The target is a bacterial 4Fe-4S Mo/W bis-MGD-type domain-containing protein. Its site combines a helical face with neighbouring loops and strands, and the binder is a 117-residue nanobody. Every structure and every effect on binding described here is computed by prediction, not measured.

Target sequence: MEKRDLTCIGCPLGCQITVTMENGEVTDVKGNTCPRGDKYAREEVTNPTRVVTSIVKVEGGNLAAVSVKTKDVIPKGKIFDILDEIKPVVVKAPVKIGDVIVPNVAGTGVDVIATKNIQAV

Starting nanobody: QVQLVESGGGLVQAGDSLRLSCAASGRYEKFILEGWFRQAPGKERERVASIDVDTGRTDYADSVKGRFTISRDNAKRTLYLQMNTLKPEDTAVYYCAAVNENIALYWGQGTQVTVSS

Numbering runs sequentially along each chain and follows no antibody scheme. At the start, target Phe80 is surrounded by the binder's Leu33, Phe37, Arg47, Ser50, Ala97, Val99 and Leu105, while binder Ile103 rests on target Val52, Ile79 and Leu83. In CDR2, Asp52 and Asp54 form salt bridges with target Lys76, and Asp54 also pairs with target Arg4. Each round mutates the parent, meaning the best design so far.

## Round 1: T55N and R57K

The T55N, R57K variant is predicted to bind more tightly than the starting design. In CDR2, Thr55 only grazes target Arg4 and Val45, whereas Asn55 settles against Val45. Binder Arg57 donates a hydrogen bond to the backbone of target Thr46, but Lys57 makes no lasting contact. The closer fit at 55 may outweigh that loss, though neither mutation is tested alone. Both are carried forward.

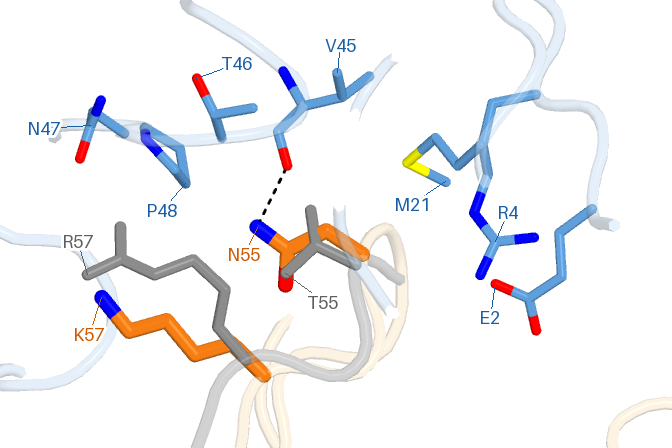
T55N and R57K near target Arg4, Val45 and Thr46, with old side chains in gray, new ones in orange and target residues in blue. In every panel, a dashed line is a polar contact in that particular model; the discussion ignores those that don't recur across predictions.

## Round 2: A98I and L105G

There is reason to expect that A98I with L105G makes binding much weaker. Binder position 98 in CDR3 only brushes target Phe80 before and after. Gly105 gives up the leucine's packing against Phe80, and binder Ile103 loses target Leu83. Stripping a side chain from this hydrophobic patch is the likelier cause, and the parent is kept.

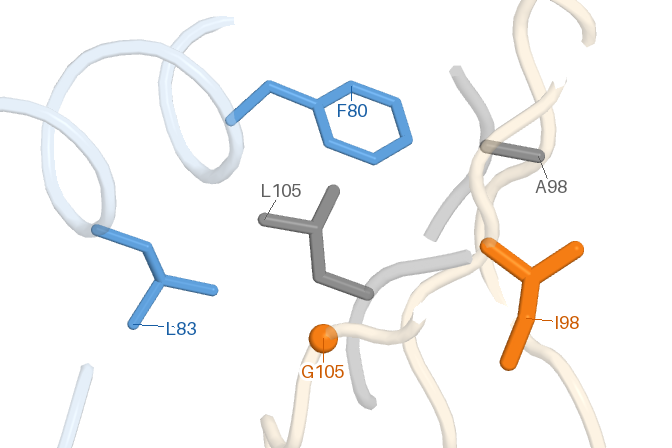
L105G and A98I beside target Phe80 and Leu83.

## Round 3: E34V and D52V

With E34V and D52V, predicted binding improves relative to the parent. Binder position 34 in CDR1 stays at the fringe of target Phe80. Binder Val52 still lies against target Lys76 but cannot form the aspartate's salt bridge.

The surrounding contacts shift. Binder Leu33 gains target Ile79, and binder Asp54 gains packing against target Pro48 and Lys76. Meanwhile, binder Ile32 lets go of Lys76 and binder Ile103 leaves Ile79. Removing two carboxylates near a hydrophobic patch may lower the cost of shedding water. This variant becomes the parent.

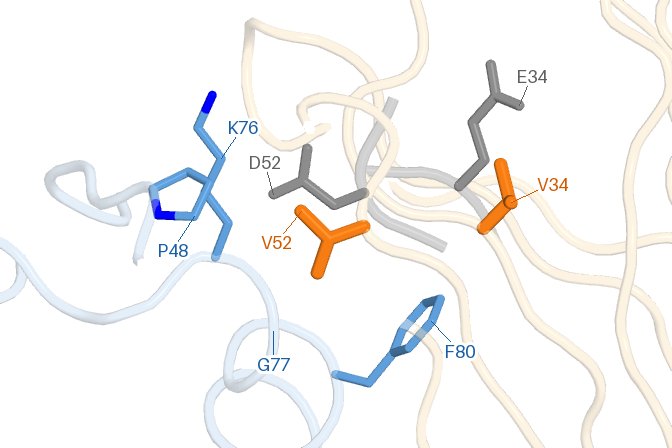
D52V and E34V with target Pro48, Lys76 and Phe80.

## Round 4: G35L and A97V

Engineered into the parent, G35L and A97V are predicted to loosen binding greatly. Binder Gly35 lies just at the edge of target Phe80, and binder Ala97 packs against it. The variant cannot be placed reliably, so its contacts are unknown, but larger side chains plausibly take up room that the ring needs. Neither mutation is kept.

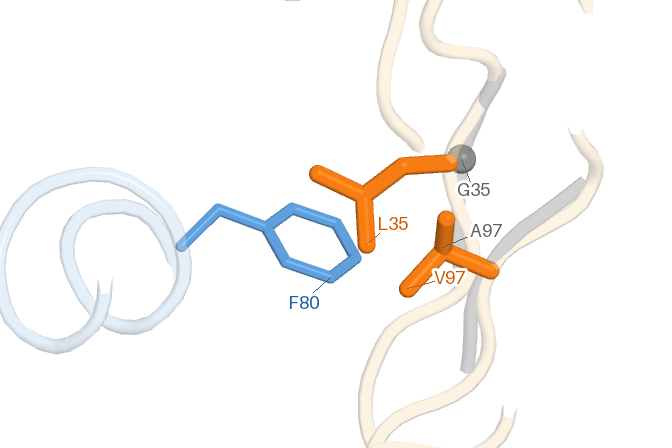
G35L and A97V around target Phe80, with the variant laid onto the parent's pose.

## Round 5: L33H and E101P

The L33H, E101P variant is predicted to bind far less tightly and is dropped. In the parent, Leu33 covers target Ile79 and Phe80, and the backbone of Glu101 hydrogen-bonds to target Arg50. No dependable pose emerges for the variant. Histidine may be too polar for that surface, and proline may bend CDR3 out of shape.

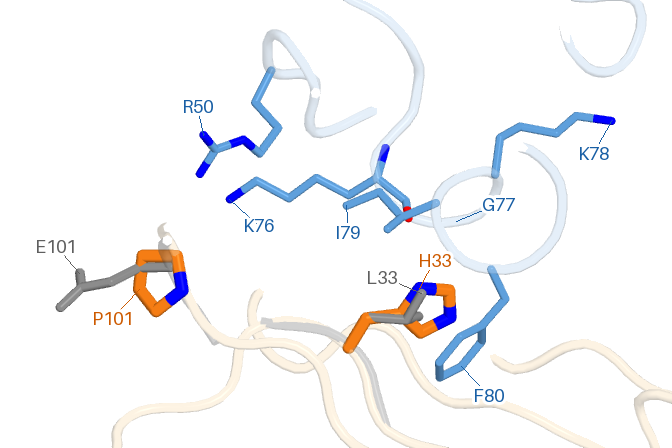
L33H and E101P overlaid on the parent's pose, near target Arg50, Ile79 and Phe80.

## Round 6: G35V and N102L

G35V with N102L can be expected to make binding much weaker, so the parent stands. Binder Gly35 and Asn102 have only glancing contact with target Phe80 and Thr53, respectively, and the variant's placement is uncertain. As in round 4, enlarging position 35 accompanies a large loss, which suggests that the glycine is useful for the space it leaves.

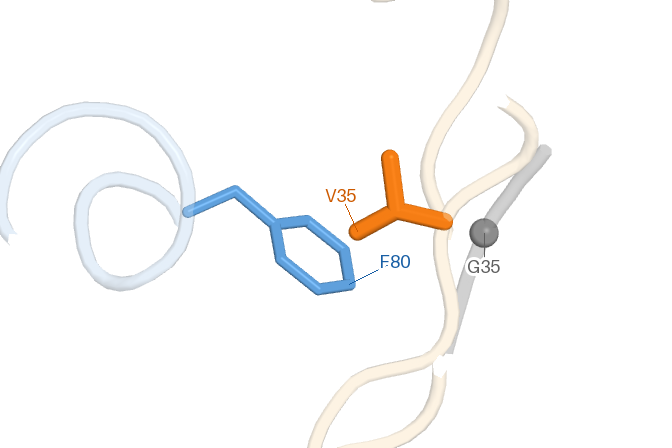
G35V beside target Phe80, with the variant laid onto the parent's pose.

## Round 7: N55W and A97D

For N55W with A97D, modelled binding deteriorates sharply, and the pair is discarded. In the current parent, Asn55 touches target Met21 and Pro48 and hydrogen-bonds with the backbones of target Gly24 and Val45. Trp55 loses Met21 and Gly24 but keeps the Val45 bond, lies across target Val45, Thr46 and Pro48, and bonds through its backbone to target Arg4.

Binder Asp97 still meets target Phe80, but the binder's Phe37, Asp54 and Leu105 lose packing against target Phe80, Lys76 and Leu83, respectively. Burying a charge beside the aromatic ring is a likely cost, though the tryptophan may contribute.

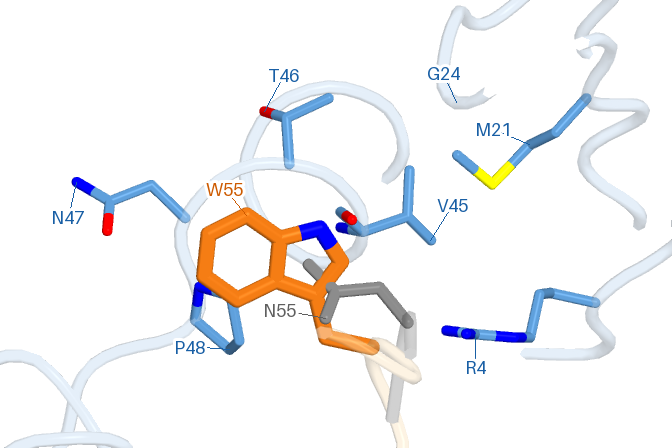
N55W among target Arg4, Met21, Gly24, Val45 and Pro48.

## Round 8: V52W and D54Q

Introduced into the parent, V52W and D54Q greatly loosen predicted binding and are not retained. Binder Val52 and Asp54 both lie against target Lys76, the latter forming a salt bridge. The variant has no trustworthy pose. Glutamine removes the complementary charge, and tryptophan may be too bulky to fit beside the lysine.

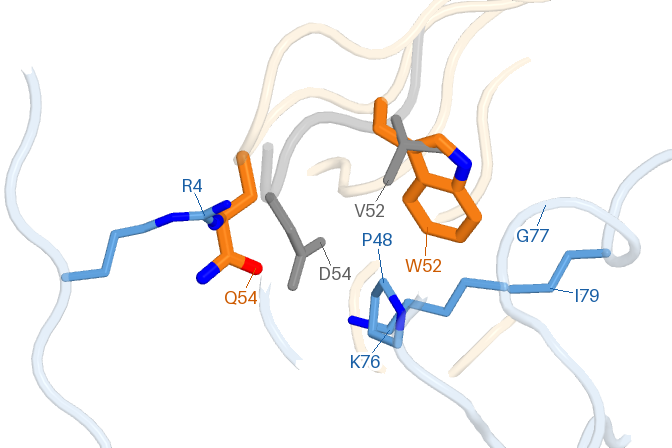
D54Q and V52W with target Arg4, Pro48 and Lys76.

## Round 9: S50V and V99D

The S50V, V99D variant is computed to bind far less tightly than the parent, which stays. Binder Ser50 contacts target Phe80, and binder Val99 contacts both Ile79 and Phe80. The new contacts cannot be established, but aspartate would put a charge on a nonpolar surface, and a branched residue at 50 could crowd the ring.

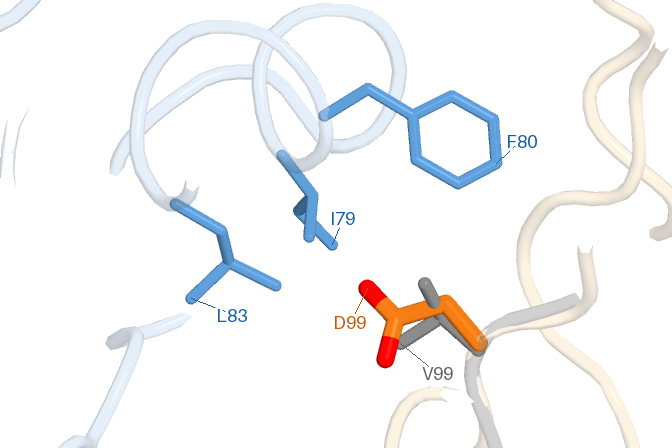
V99D overlaid on the parent's pose, facing target Ile79, Phe80 and Leu83.

## Round 10: D54K and L105M

There is reason to expect that D54K with L105M makes binding weaker. Binder Lys54 finds a salt bridge with target Glu44, but it loses the backbone hydrogen bond to target Arg4 and sets a positive charge near target Lys76, the aspartate's former partner. Binder Asn55 also loses target Met21. Since Met105 keeps the leucine's contacts with target Phe80 and Leu83, the charge reversal is the more probable cause. The parent is unchanged.

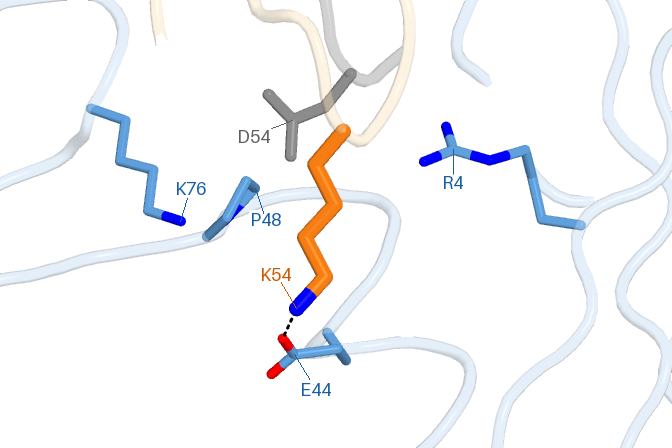
D54K among target Arg4, Glu44, Pro48 and Lys76.

## Round 11: V52D and N100S

With V52D and N100S, predicted binding falls far below that of the parent, which is kept. Binder position 100 has no stable target contact in either form. Asp52 regains its salt bridge with target Lys76 but sits near the like charge of target Glu44, and the surrounding contact shifts of round 3 reverse. This supports valine over aspartate at binder position 52, although an effect of N100S on the loop cannot be excluded.

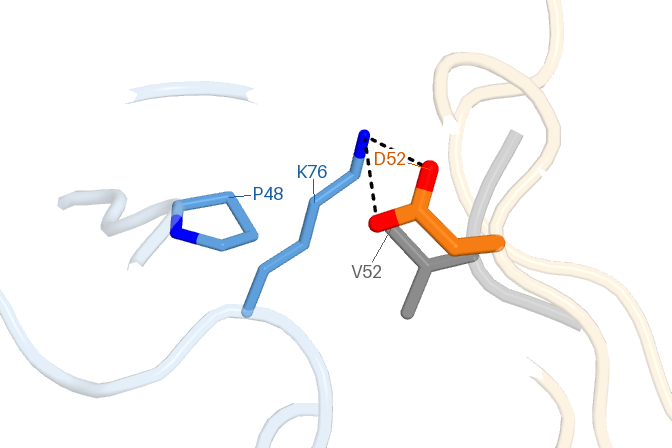
V52D near target Pro48 and Lys76, with the parent laid onto the variant's pose.

## Round 12: L33Y and I103Y

Built into the parent, L33Y and I103Y are predicted to loosen binding severely, and both are dropped. Binder Leu33 rests on target Ile79 and Phe80, and binder Ile103 on target Arg50, Val52 and Leu83. The variant has no reliable placement. Two large rings with polar tips may not fit where these aliphatic side chains do.

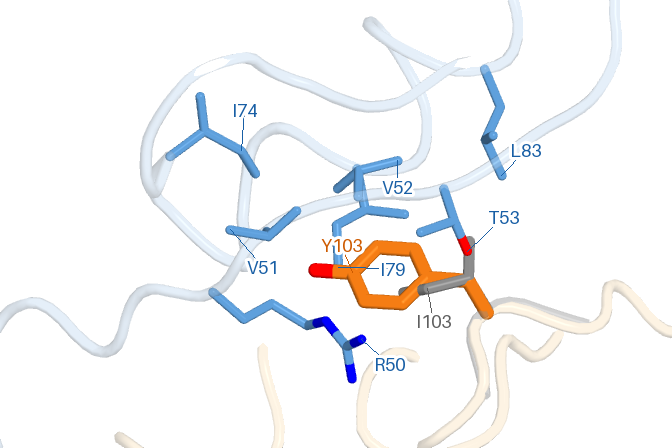
I103Y overlaid on the parent's pose, near target Arg50, Val52 and Leu83.

## Round 13: D54Y and N102L

The D54Y, N102L variant is expected to bind less tightly and is set aside. Binder Tyr54 keeps the backbone hydrogen bond to target Arg4 and lies against Arg4, Val45 and Pro48, but no longer engages target Lys76. Binder position 102 still only skims target Thr53. Binder Asn55 and Leu105 lose target Met21 and Leu83, respectively. The ring's packing apparently does not repay the lost salt bridge and these contacts.

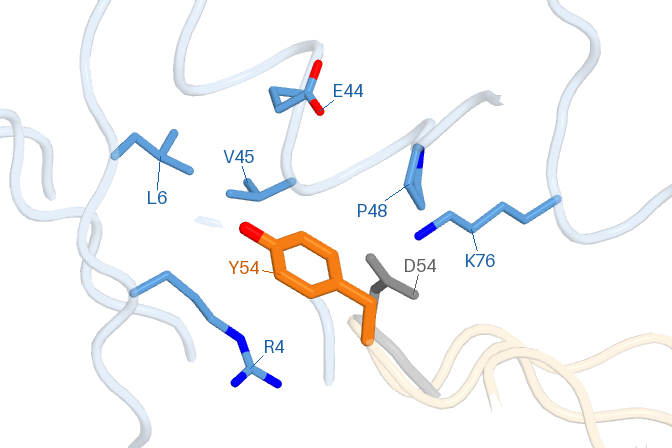
D54Y with target Arg4, Val45, Pro48 and Lys76.

## Round 14: L33W and V52I

L33W with V52I is expected to make binding much weaker, leaving the parent in place. Binder Leu33 meets target Ile79 and Phe80, and binder Val52 meets target Lys76, but the variant's pose is too uncertain to interpret. Isoleucine adds only one carbon, so crowding by tryptophan seems the likelier problem.

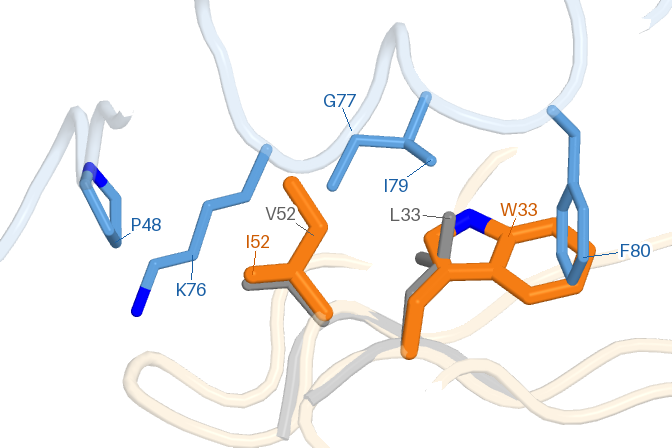
L33W and V52I laid onto the parent's pose, beside target Lys76, Ile79 and Phe80.

## Round 15: S50E and V99L

For S50E with V99L, computed binding deteriorates greatly, and neither is adopted. Binder Ser50 and Val99 both border target Phe80, and, as in round 9, changing them together leaves no credible pose. Both replacements are larger and one is charged, which may disrupt a close fit around the ring.

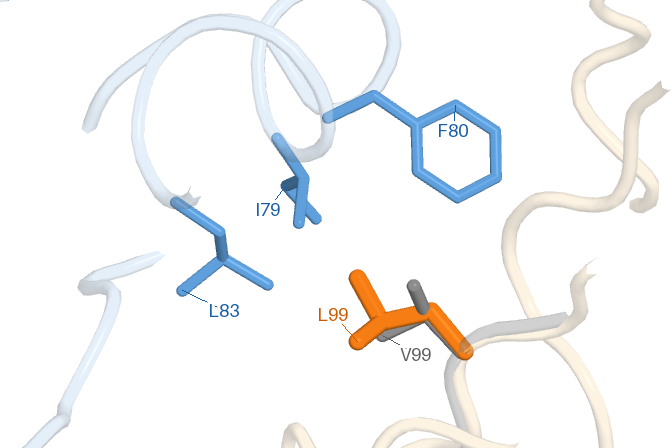
V99L overlaid on the parent's pose, with target Ile79, Phe80 and Leu83.

## Round 16: L33V and I103P

Placed in the parent, L33V and I103P sharply loosen modelled binding and are discarded. Binder Val33 keeps target Ile79 and Phe80 and adds Lys76. Binder Pro103 keeps target Leu83 but trades Arg50 and Val52 for Ile79. Other contacts form elsewhere, while binder Ser50 loses Phe80 and binder Asn55 loses target Met21. This mixed exchange does not explain so large a drop, though proline may strain CDR3.

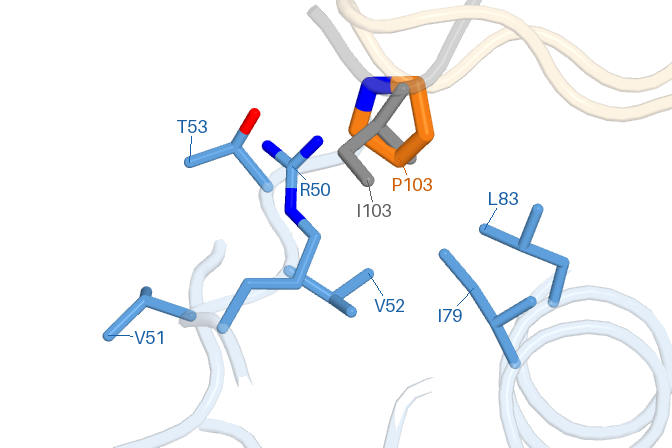
I103P near target Arg50, Val52, Ile79 and Leu83.

## Round 17: I32V and A98K

The I32V, A98K variant is predicted to bind about as tightly as the parent. Binder Ile32 grazes target Arg50 and Ile79, and Val32 grazes only Ile79. Lys98 loses the alanine's faint contact with target Phe80, and binder Arg45 comes near the like charge of target Lys87. Both mutated positions are peripheral, which may explain the tolerance. The parent is retained.

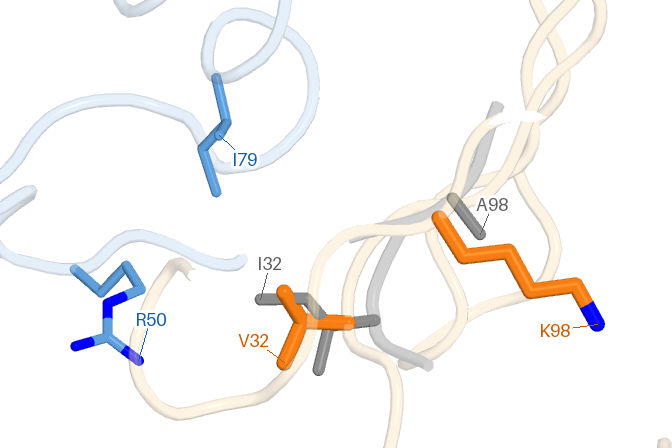
I32V and A98K with target Arg50 and Ile79.

## The resulting design

The best design is the round 3 variant, carrying E34V, D52V, T55N and R57K. It is predicted to bind far better than the start, with moderate confidence in the modelled interface.

Final sequence: QVQLVESGGGLVQAGDSLRLSCAASGRYEKFILVGWFRQAPGKERERVASIVVDNGKTDYADSVKGRFTISRDNAKRTLYLQMNTLKPEDTAVYYCAAVNENIALYWGQGTQVTVSS

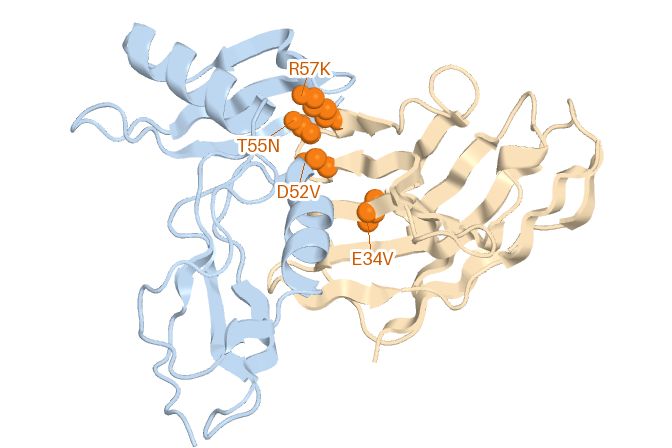
The final complex, with the target in pale blue, the binder in pale orange and side chains that differ from the start as orange spheres.

The predictions favor a snug, largely nonpolar enclosure for target Phe80, formed by binder Leu33, Phe37, Arg47, Ser50, Ala97, Val99 and Leu105, with Ile103 extending the patch to target Val52 and Leu83. They favor small residues at binder positions 35, 50 and 97 and medium aliphatic ones at 33, 99, 103 and 105. In CDR2, the preferred arrangement is valine at 52 and aspartate at 54 against target Lys76, with asparagine at 55 hydrogen-bonding to the target backbone.

The predictions argue against added bulk or new charges around Phe80, aromatic rings at binder positions 33 and 103, proline at 101 or 103, glycine at 105, and loss of the acid at 54. Because every round changes two residues, these preferences for single positions remain inferences.